# Substitutions in a minibinder against an Escherichia coli tetratricopeptide repeat protein

The target is a tetratricopeptide repeat protein from Escherichia coli.

Target sequence: MAEPLLEPAIFISALVNMELKNYTLAVEQFAFVAGISPHFTTAKYNLAKSLRMSKKYDQAIQHFYEYISLMPSSAGSYYNLSLIYERKGLLEDAKKMAQMAYSLSPESETYKKGMKLIFHN

Starting binder sequence: DDDDDDDDDEFSQALRRIIREARKNRPNDPKSQEYYRKRLKKIFGGDHPKEPKPGSFEEFWRAFLEIFFRP

A model of the two together, with the target as the first chain:
Amino acid sequence: MAEPLLEPAIFISALVNMELKNYTLAVEQFAFVAGISPHFTTAKYNLAKSLRMSKKYDQAIQHFYEYISLMPSSAGSYYNLSLIYERKGLLEDAKKMAQMAYSLSPESETYKKGMKLIFHN
Amino acid sequence: DDDDDDDDDEFSQALRRIIREARKNRPNDPKSQEYYRKRLKKIFGGDHPKEPKPGSFEEFWRAFLEIFFRP
Repeated sequence: MAEPLLEPAIFISALVNMELKNYTLAVEQFAFVAGISPHFTTAKYNLAKSLRMSKKYDQAIQHFYEYISLMPSSAGSYYNLSLIYERKGLLEDAKKMAQMAYSLSPESETYKKGMKLIFHN
Repeated sequence: DDDDDDDDDEFSQALRRIIREARKNRPNDPKSQEYYRKRLKKIFGGDHPKEPKPGSFEEFWRAFLEIFFRP
């Protein structure tokens, strides 16, 4: 069973499942890769993102903060947190996270648009 | 909901774009395989990658072939 291609194949398959919106399976696959390859921080980020997409918001928040502890300038993590907080109705926290994402990557049209939408309310 | 390309990690972002393209267009011929091999090799080998990867380029290429170019 243990093939030398296990981690790359599972990681690629998880990304395919994200594109197919099979988020529950993607979560399982990213968690597996992150567990056996702890230095592959990309899997930890994608685990947190897949948790958000599967609407497991409390788990996603936990994993985004874990990722930020490893990668403190992760604009995408703050952006994802802002989306989660908005969905939970925690608008002040959403605004703080959106502002942080924008300050870390001010050239991003996605983060700029996200700030305008959240602050406009 | 969102088709979100805005990842921090340039490797994942580039790979997701290649995967999305391969999902939509799956010709099983040598020119298509060579096209995707070049695309993948560029994100692995052309520039010094900033993030660790879970294997070598050859391991990733074999996995990509397995997933996208099987009959």

All structures and binding outcomes described here are computed predictions, and none was measured experimentally.

## Helices 1 and 3

Trial 1 made E59Y in binder helix 3, where the glutamate rested on target Leu5. The variant scored below the starting design, which remained the baseline. Tyr59 lay against target Pro8 instead, and the binder's acidic N-terminal loop rearranged its contacts. Leaving Leu5 may have cost more than the ring gained.

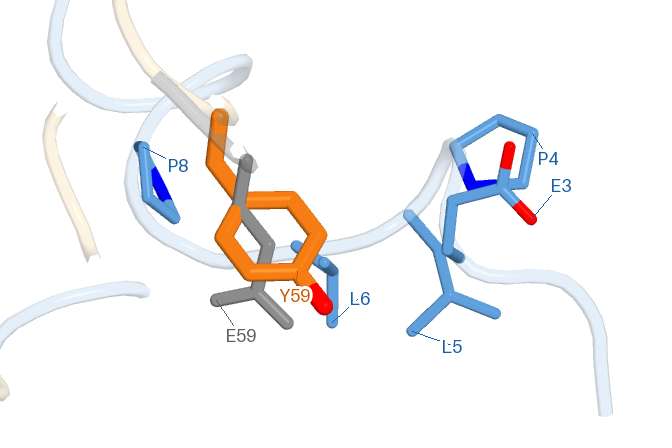
E59Y near target Leu5 and Pro8, with the old side chain gray, the new one orange and target residues blue, as in all close-ups. Dashes in these pictures mark polar contacts in a single prediction; only those that persist from model to model count as bonds in the text.

Trial 2 introduced S12K in helix 1, replacing a serine hydrogen-bonded to target Asn46. It ranked far lower, and no reliable binding mode was predicted. A long, charged side chain probably fits poorly where a small hydroxyl met the target.

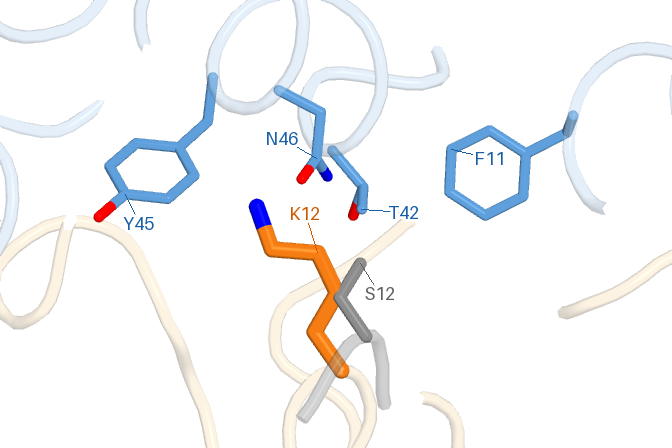
S12K superimposed on the baseline pose, with target Phe11, Tyr45 and Asn46.

Trial 3 paired L15V with A63M. Binder Leu15 had packed against target Phe11 and Leu15, and Ala63 against target Pro8 and Ala9. The pair scored far below the baseline and could not be placed with confidence. Valine may have left a gap, or methionine may have crowded a close contact.

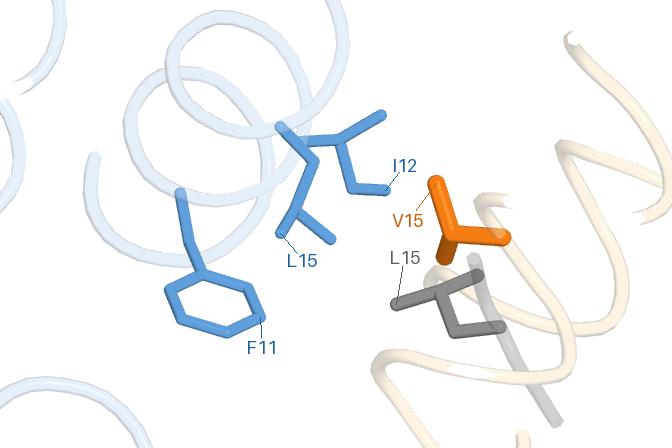
L15V with target Phe11, Ile12 and Leu15.

## The loop before helix 3 and the acidic N-terminus

Trial 4 combined P49K, K53F and G55S in the loop before helix 3. Binder Lys53 had only grazed target Phe40, while Pro49 and Gly55 had no consistent contact. This variant ranked higher and became the baseline. Phe53 packed against target Phe40 and Ser55 against target Pro8, whereas binder Lys49 made no stable contact. Better coverage of this nonpolar surface is a plausible explanation, although no substitution was tested alone.

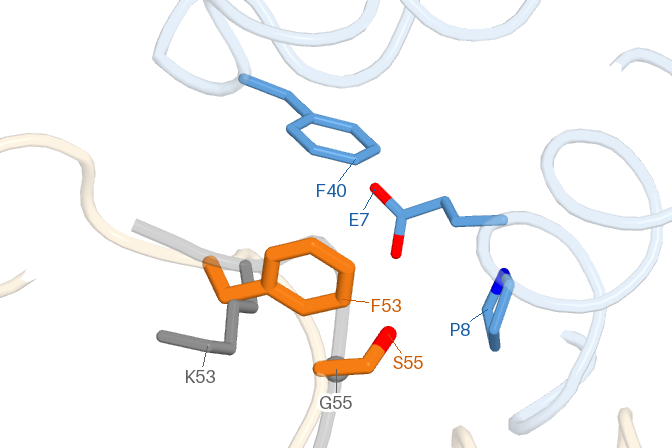
G55S and K53F with target Glu7, Pro8 and Phe40.

In trial 5, D9N removed a charge from the N-terminal loop, at a residue that now only brushed target Tyr67. The variant scored about level with the baseline and was not kept. Asn9 packed against target Tyr45, and the charge at this position appeared dispensable.

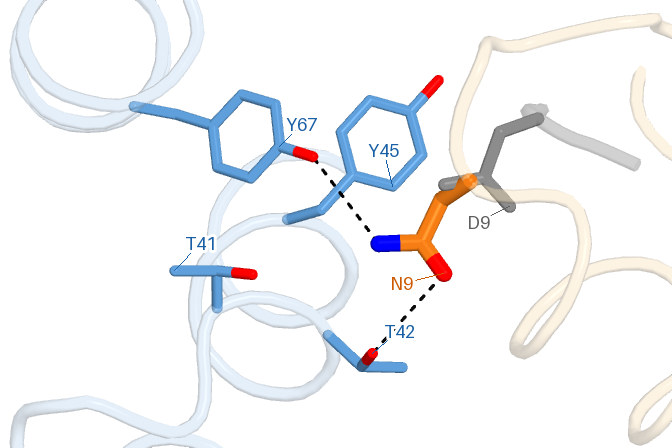
D9N with target Thr42, Tyr45 and Tyr67.

Trial 6 made D8E and I67V. Binder Asp8 had packed against and hydrogen-bonded to target Tyr45 and formed a salt bridge with target Lys49, while Ile67 in helix 3 lay on target Ala9 and Ile12. The ranking was essentially unchanged, so the baseline stood. Glu8 retained only the packing, and Val67 kept both of its partners. The lost polar contacts may have been worth little in an exposed loop.

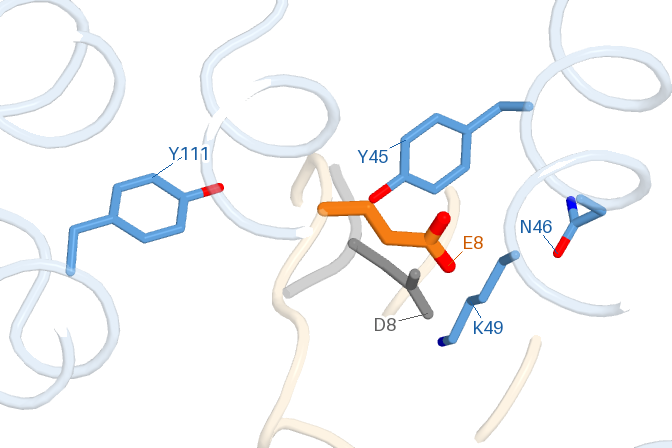
D8E with target Tyr45, Asn46 and Lys49.

Trial 7 altered the same Asp8 and Ile67 through D8Y and I67V, and added R23W at a helix 1 arginine that lay against target Val16, Glu19 and Leu20. The result ranked far lower, with no dependable complex. Because Val67 had been tolerated in trial 6, one or both of the bulky aromatic residues were the likelier cause.

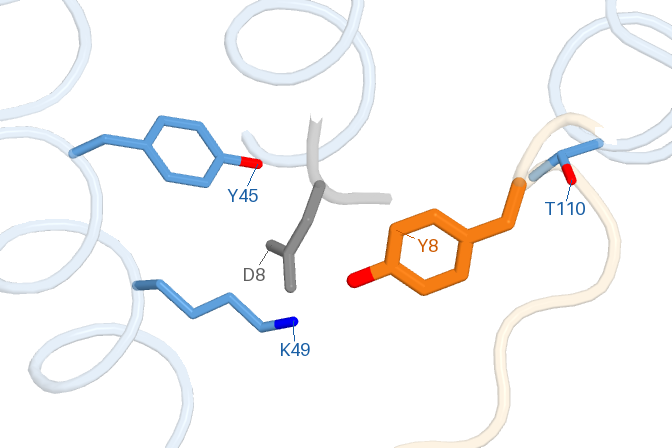
D8Y superimposed on the baseline pose, with target Tyr45, Lys49 and Thr110.

## The surface around target Pro8 and Ile12

Trial 8 brought together E51A and F60W. Glu51, in the binder's loop, had hydrogen-bonded to target Thr41, Thr42 and Tyr67, and Phe60 in helix 3 had packed on target Pro8 and Ile12. The variant scored above the baseline and replaced it. Ala51 had no lasting contact, but Trp60 kept Pro8 and Ile12 and also reached target Phe11 and Phe40. The larger ring probably filled this hydrophobic site more completely, though a contribution from E51A cannot be excluded.

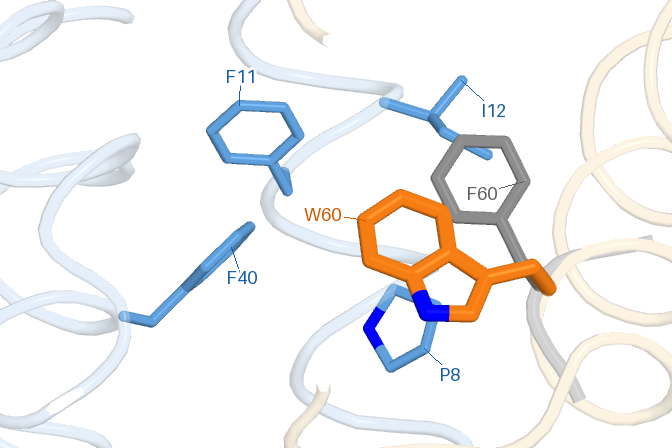
F60W with target Pro8, Phe11, Ile12 and Phe40.

Trial 9 tested A63L alone, at the alanine facing target Pro8 and Ala9. It ranked far lower. Leu63 additionally reached target Ile12, but the binder shifted, separating its Ile19 from target Ile12, Pro54 from target Phe40 and Ser55 from target Pro8. Helix 3 apparently sits too close to the target here to accept a larger side chain.

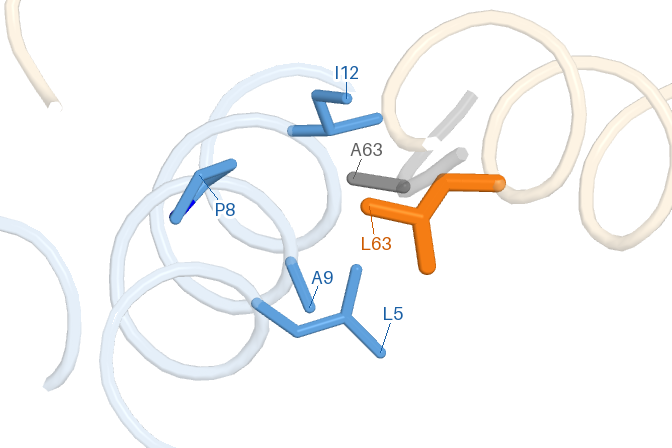
A63L with target Pro8, Ala9 and Ile12.

## Charged and peripheral positions

Trial 10 made R20E and R23Y in helix 1. Binder Arg20 had formed a salt bridge with target Glu19, and Arg23 had rested on target Glu19 and Leu20. Scoring far below the baseline, the variant had no credible bound position. Replacing both arginines and bringing an acid toward Glu19 probably turned attraction into repulsion.

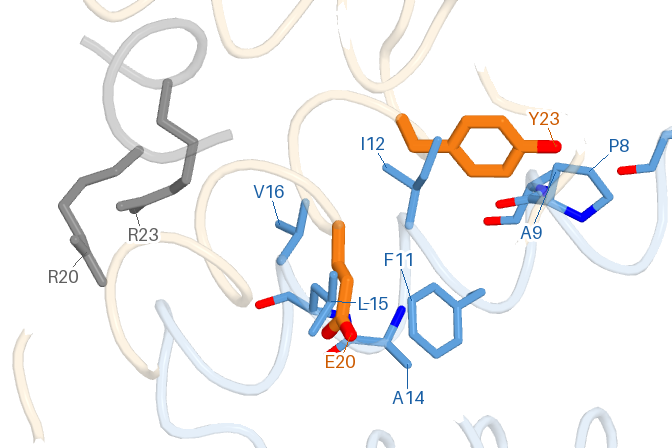
R23Y and R20E superimposed on the baseline pose, with target residues including Ile12, Leu15 and Val16.

Trial 11 comprised D6K, R20K and F64Y. Binder Asp6 and Arg20 had formed salt bridges with target Lys49 and Glu19, respectively, while Phe64 in helix 3 made slight contact with target Ile12. The combination ranked far lower. The binder moved and neither salt bridge survived: Lys6 only skimmed target Thr110, and Lys20 merely packed against Glu19. Tyr64 remained marginal to Ile12. Lost charge pairing may explain the drop, but the individual effects were not separated.

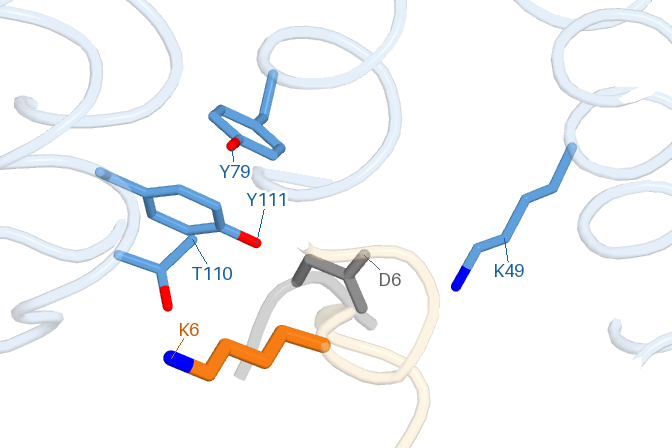
D6K with target Lys49, Thr110 and Tyr111.

In trial 12, D9K accompanied F64I and F68L. Binder Asp9 had packed against and hydrogen-bonded to target Thr42. Phe64 lightly touched target Ile12, and Phe68, also in helix 3, brushed target Ile12 and Val16. The design scored far below the baseline, and its placement was uncertain. The phenylalanines may support the binder's own fold, or the charge reversal may have been unfavorable.

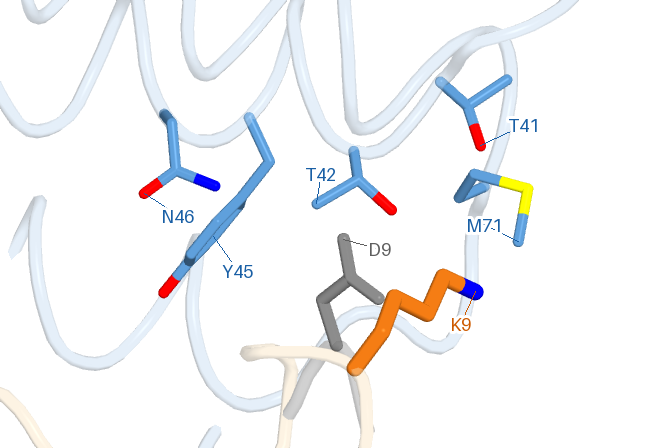
D9K with target Thr42, Tyr45 and Asn46.

Trial 13 applied S12R to the binder serine that still hydrogen-bonded to target Asn46. Like lysine before it, arginine ranked far lower and gave no trustworthy pose. Both results suggest that this site rejects long cationic side chains, without distinguishing size from charge.

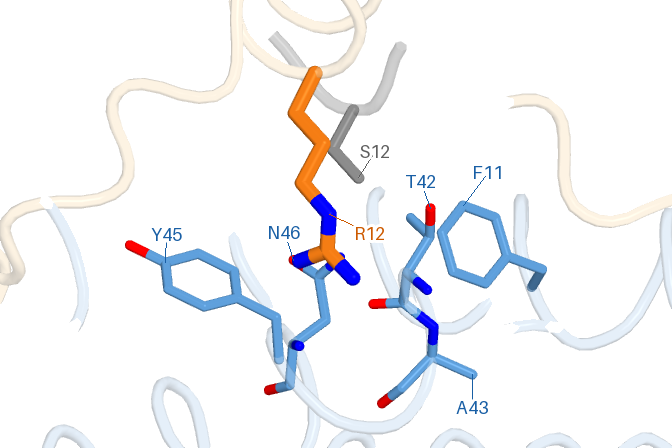
S12R superimposed on the baseline pose, with target Thr42, Tyr45 and Asn46.

## The binder's helices and the adjoining loop

Trial 14 placed R62P and F64L in helix 3, where Arg62 had rested on target Leu5 and Phe64 had grazed target Ile12. The pair scored far below the baseline. Leu64 packed on target Ala9 and Ile12, but Pro62 had no persistent contact, and the shifted binder lost packing on target Leu5, Pro8 and Phe40. Proline may have distorted the helix, although F64L could also have contributed.

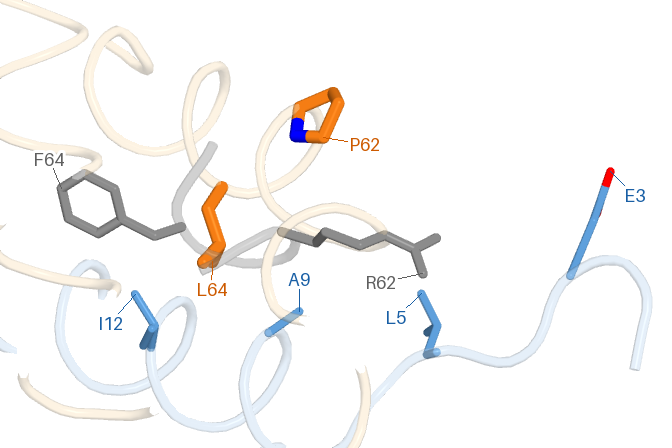
F64L and R62P with target Leu5, Ala9 and Ile12.

Trial 15 made K31E in helix 2, at a lysine with no regular target contact. The variant ranked far lower. Glu31 also stayed clear of the target, and the contacts did not explain the result.

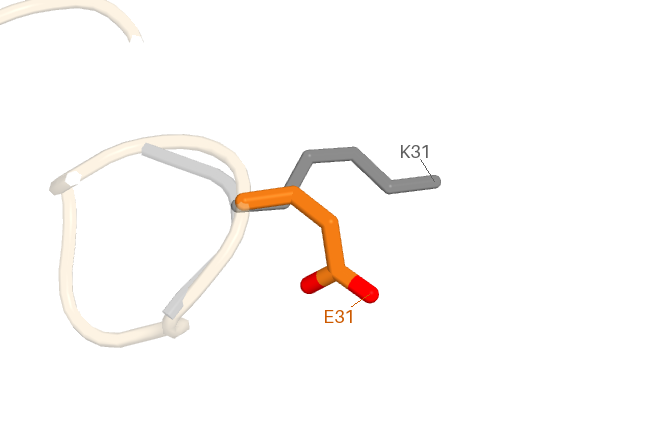
K31E, with no target residue close enough to be drawn.

In trial 16, W60K replaced the binder tryptophan that spanned target Pro8, Phe11, Ile12 and Phe40. The score fell far below that of the baseline, and no convincing complex emerged. Lysine would remove the broad ring and put a charge among nonpolar residues, which supports a central role for Trp60.

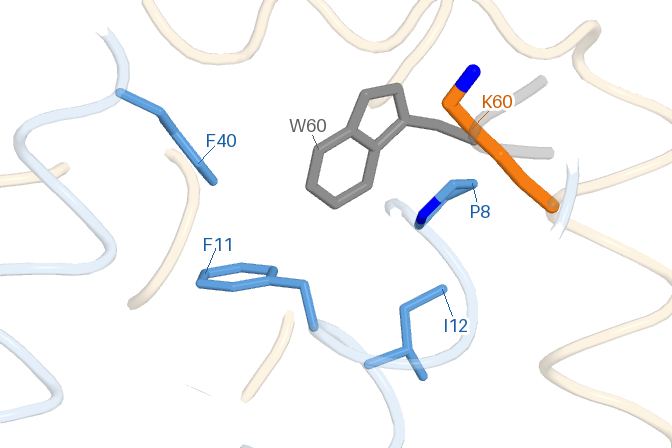
W60K with target Pro8, Phe11, Ile12 and Phe40.

Trial 17 introduced P52G at a binder loop proline in slight contact with target His39 and Phe40. It ranked higher and was carried forward as the baseline. Gly52 touched those residues just as lightly, but binder Ser55 gained a hydrogen bond to the backbone of target Pro4, and Glu59 packed against that proline. Binder Asp7 formed a salt bridge with target Lys49, while Asp8 and Asp9 lost contacts. A more flexible loop may have let neighboring residues settle against the target.

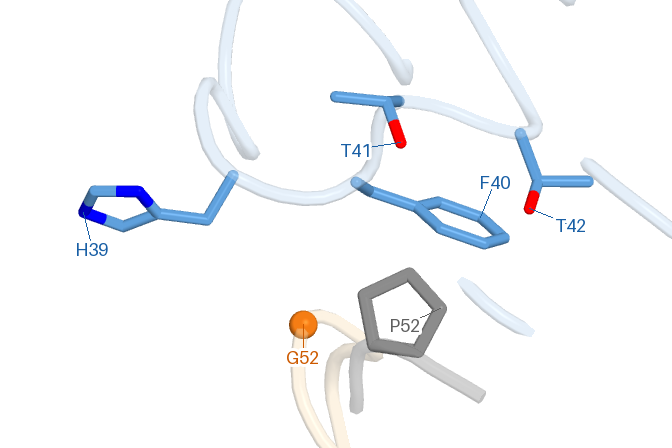
P52G with target His39, Phe40 and Thr42.

Trial 18 combined W60I and A63V, changing the tryptophan over target Pro8, Phe11, Ile12 and Phe40 and the alanine against target Pro8 and Ala9. This design scored far below the baseline. Ile60 only just reached Pro8 and Ile12, and Val63 added a contact with Ile12. Binder Phe53 picked up target Pro8 and Phe11, evidently without compensating. Both an underfilled site at position 60 and crowding at position 63 would fit the earlier trials.

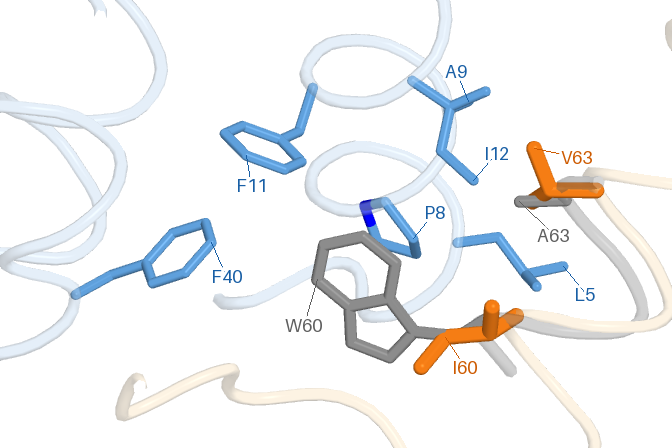
A63V and W60I with target Pro8, Ala9, Phe11, Ile12 and Phe40.

Trial 19 made D9N, P54S and I67V. Binder Asp9 had brushed target Thr42 and Tyr45, Pro54 had packed on target Glu7 and Phe40, and Ile67 on target Ala9 and Ile12. The variant ranked lower and was discarded. Asn9 hydrogen-bonded to Thr42, Val67 kept only Ile12, and Ser54 made no sustained contact. D9N and I67V had each been tolerated on an earlier baseline, which points tentatively to the loss of Pro54 packing.

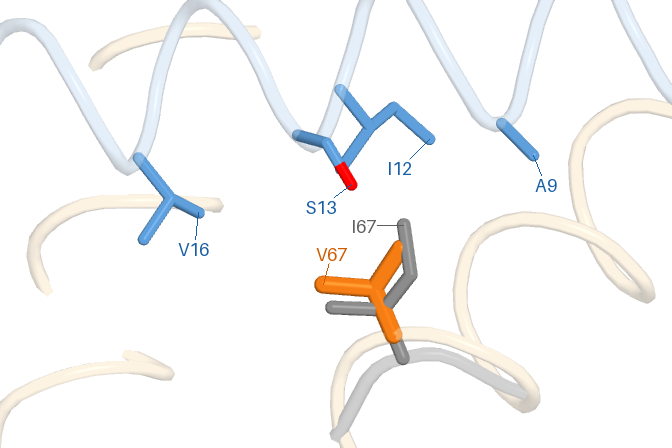
I67V with target Ala9, Ile12 and Val16.

## The resulting interface

The best design was that of trial 17, carrying P49K, E51A, P52G, K53F, G55S and F60W. It ranked far higher than the starting design, and its interface was predicted with confidence.

Final binder sequence: DDDDDDDDDEFSQALRRIIREARKNRPNDPKSQEYYRKRLKKIFGGDHKKAGFPSSFEEWWRAFLEIFFRP

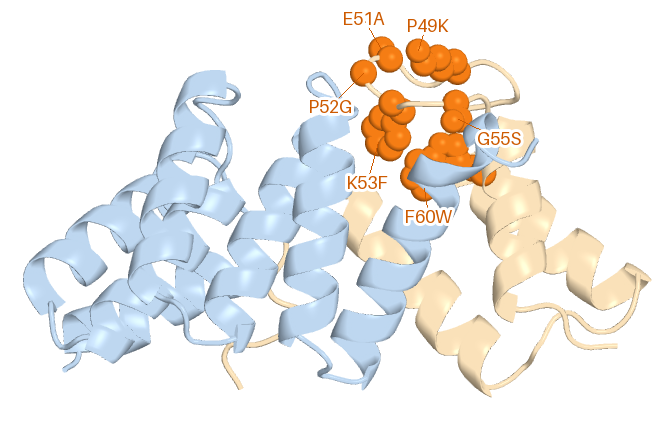
The final complex, with the target pale blue, the binder pale orange and the side chains that differ from the start as orange spheres.

The predictions favored close hydrophobic packing around target Pro8, Phe11, Ile12 and Phe40. A large aromatic residue, best tryptophan among those tried, suited binder position 60, while position 63 favored a small alanine against target Pro8 and Ala9. Binder Leu15, Ile19, Ile67 and Phe68 extended the nonpolar contact along the target helix. In the loop, the preferred arrangement was a flexible Gly52, with Phe53 and Pro54 on target Phe40 and Ser55 beside target Pro4 and Pro8.

Around this patch, the favored designs kept a small polar Ser12 for target Asn46, Arg20 and Arg23 near target Glu19 and Leu20, and an acidic N-terminal loop near target Lys49. The predictions disfavored long basic residues at position 12, lysine at 60, added bulk at 63, tyrosine at 59 and glutamate at 31. Less certainly, since these substitutions were only made in combination, they argued against proline at 62, aromatic residues at 23, and replacing Pro54 or Phe64.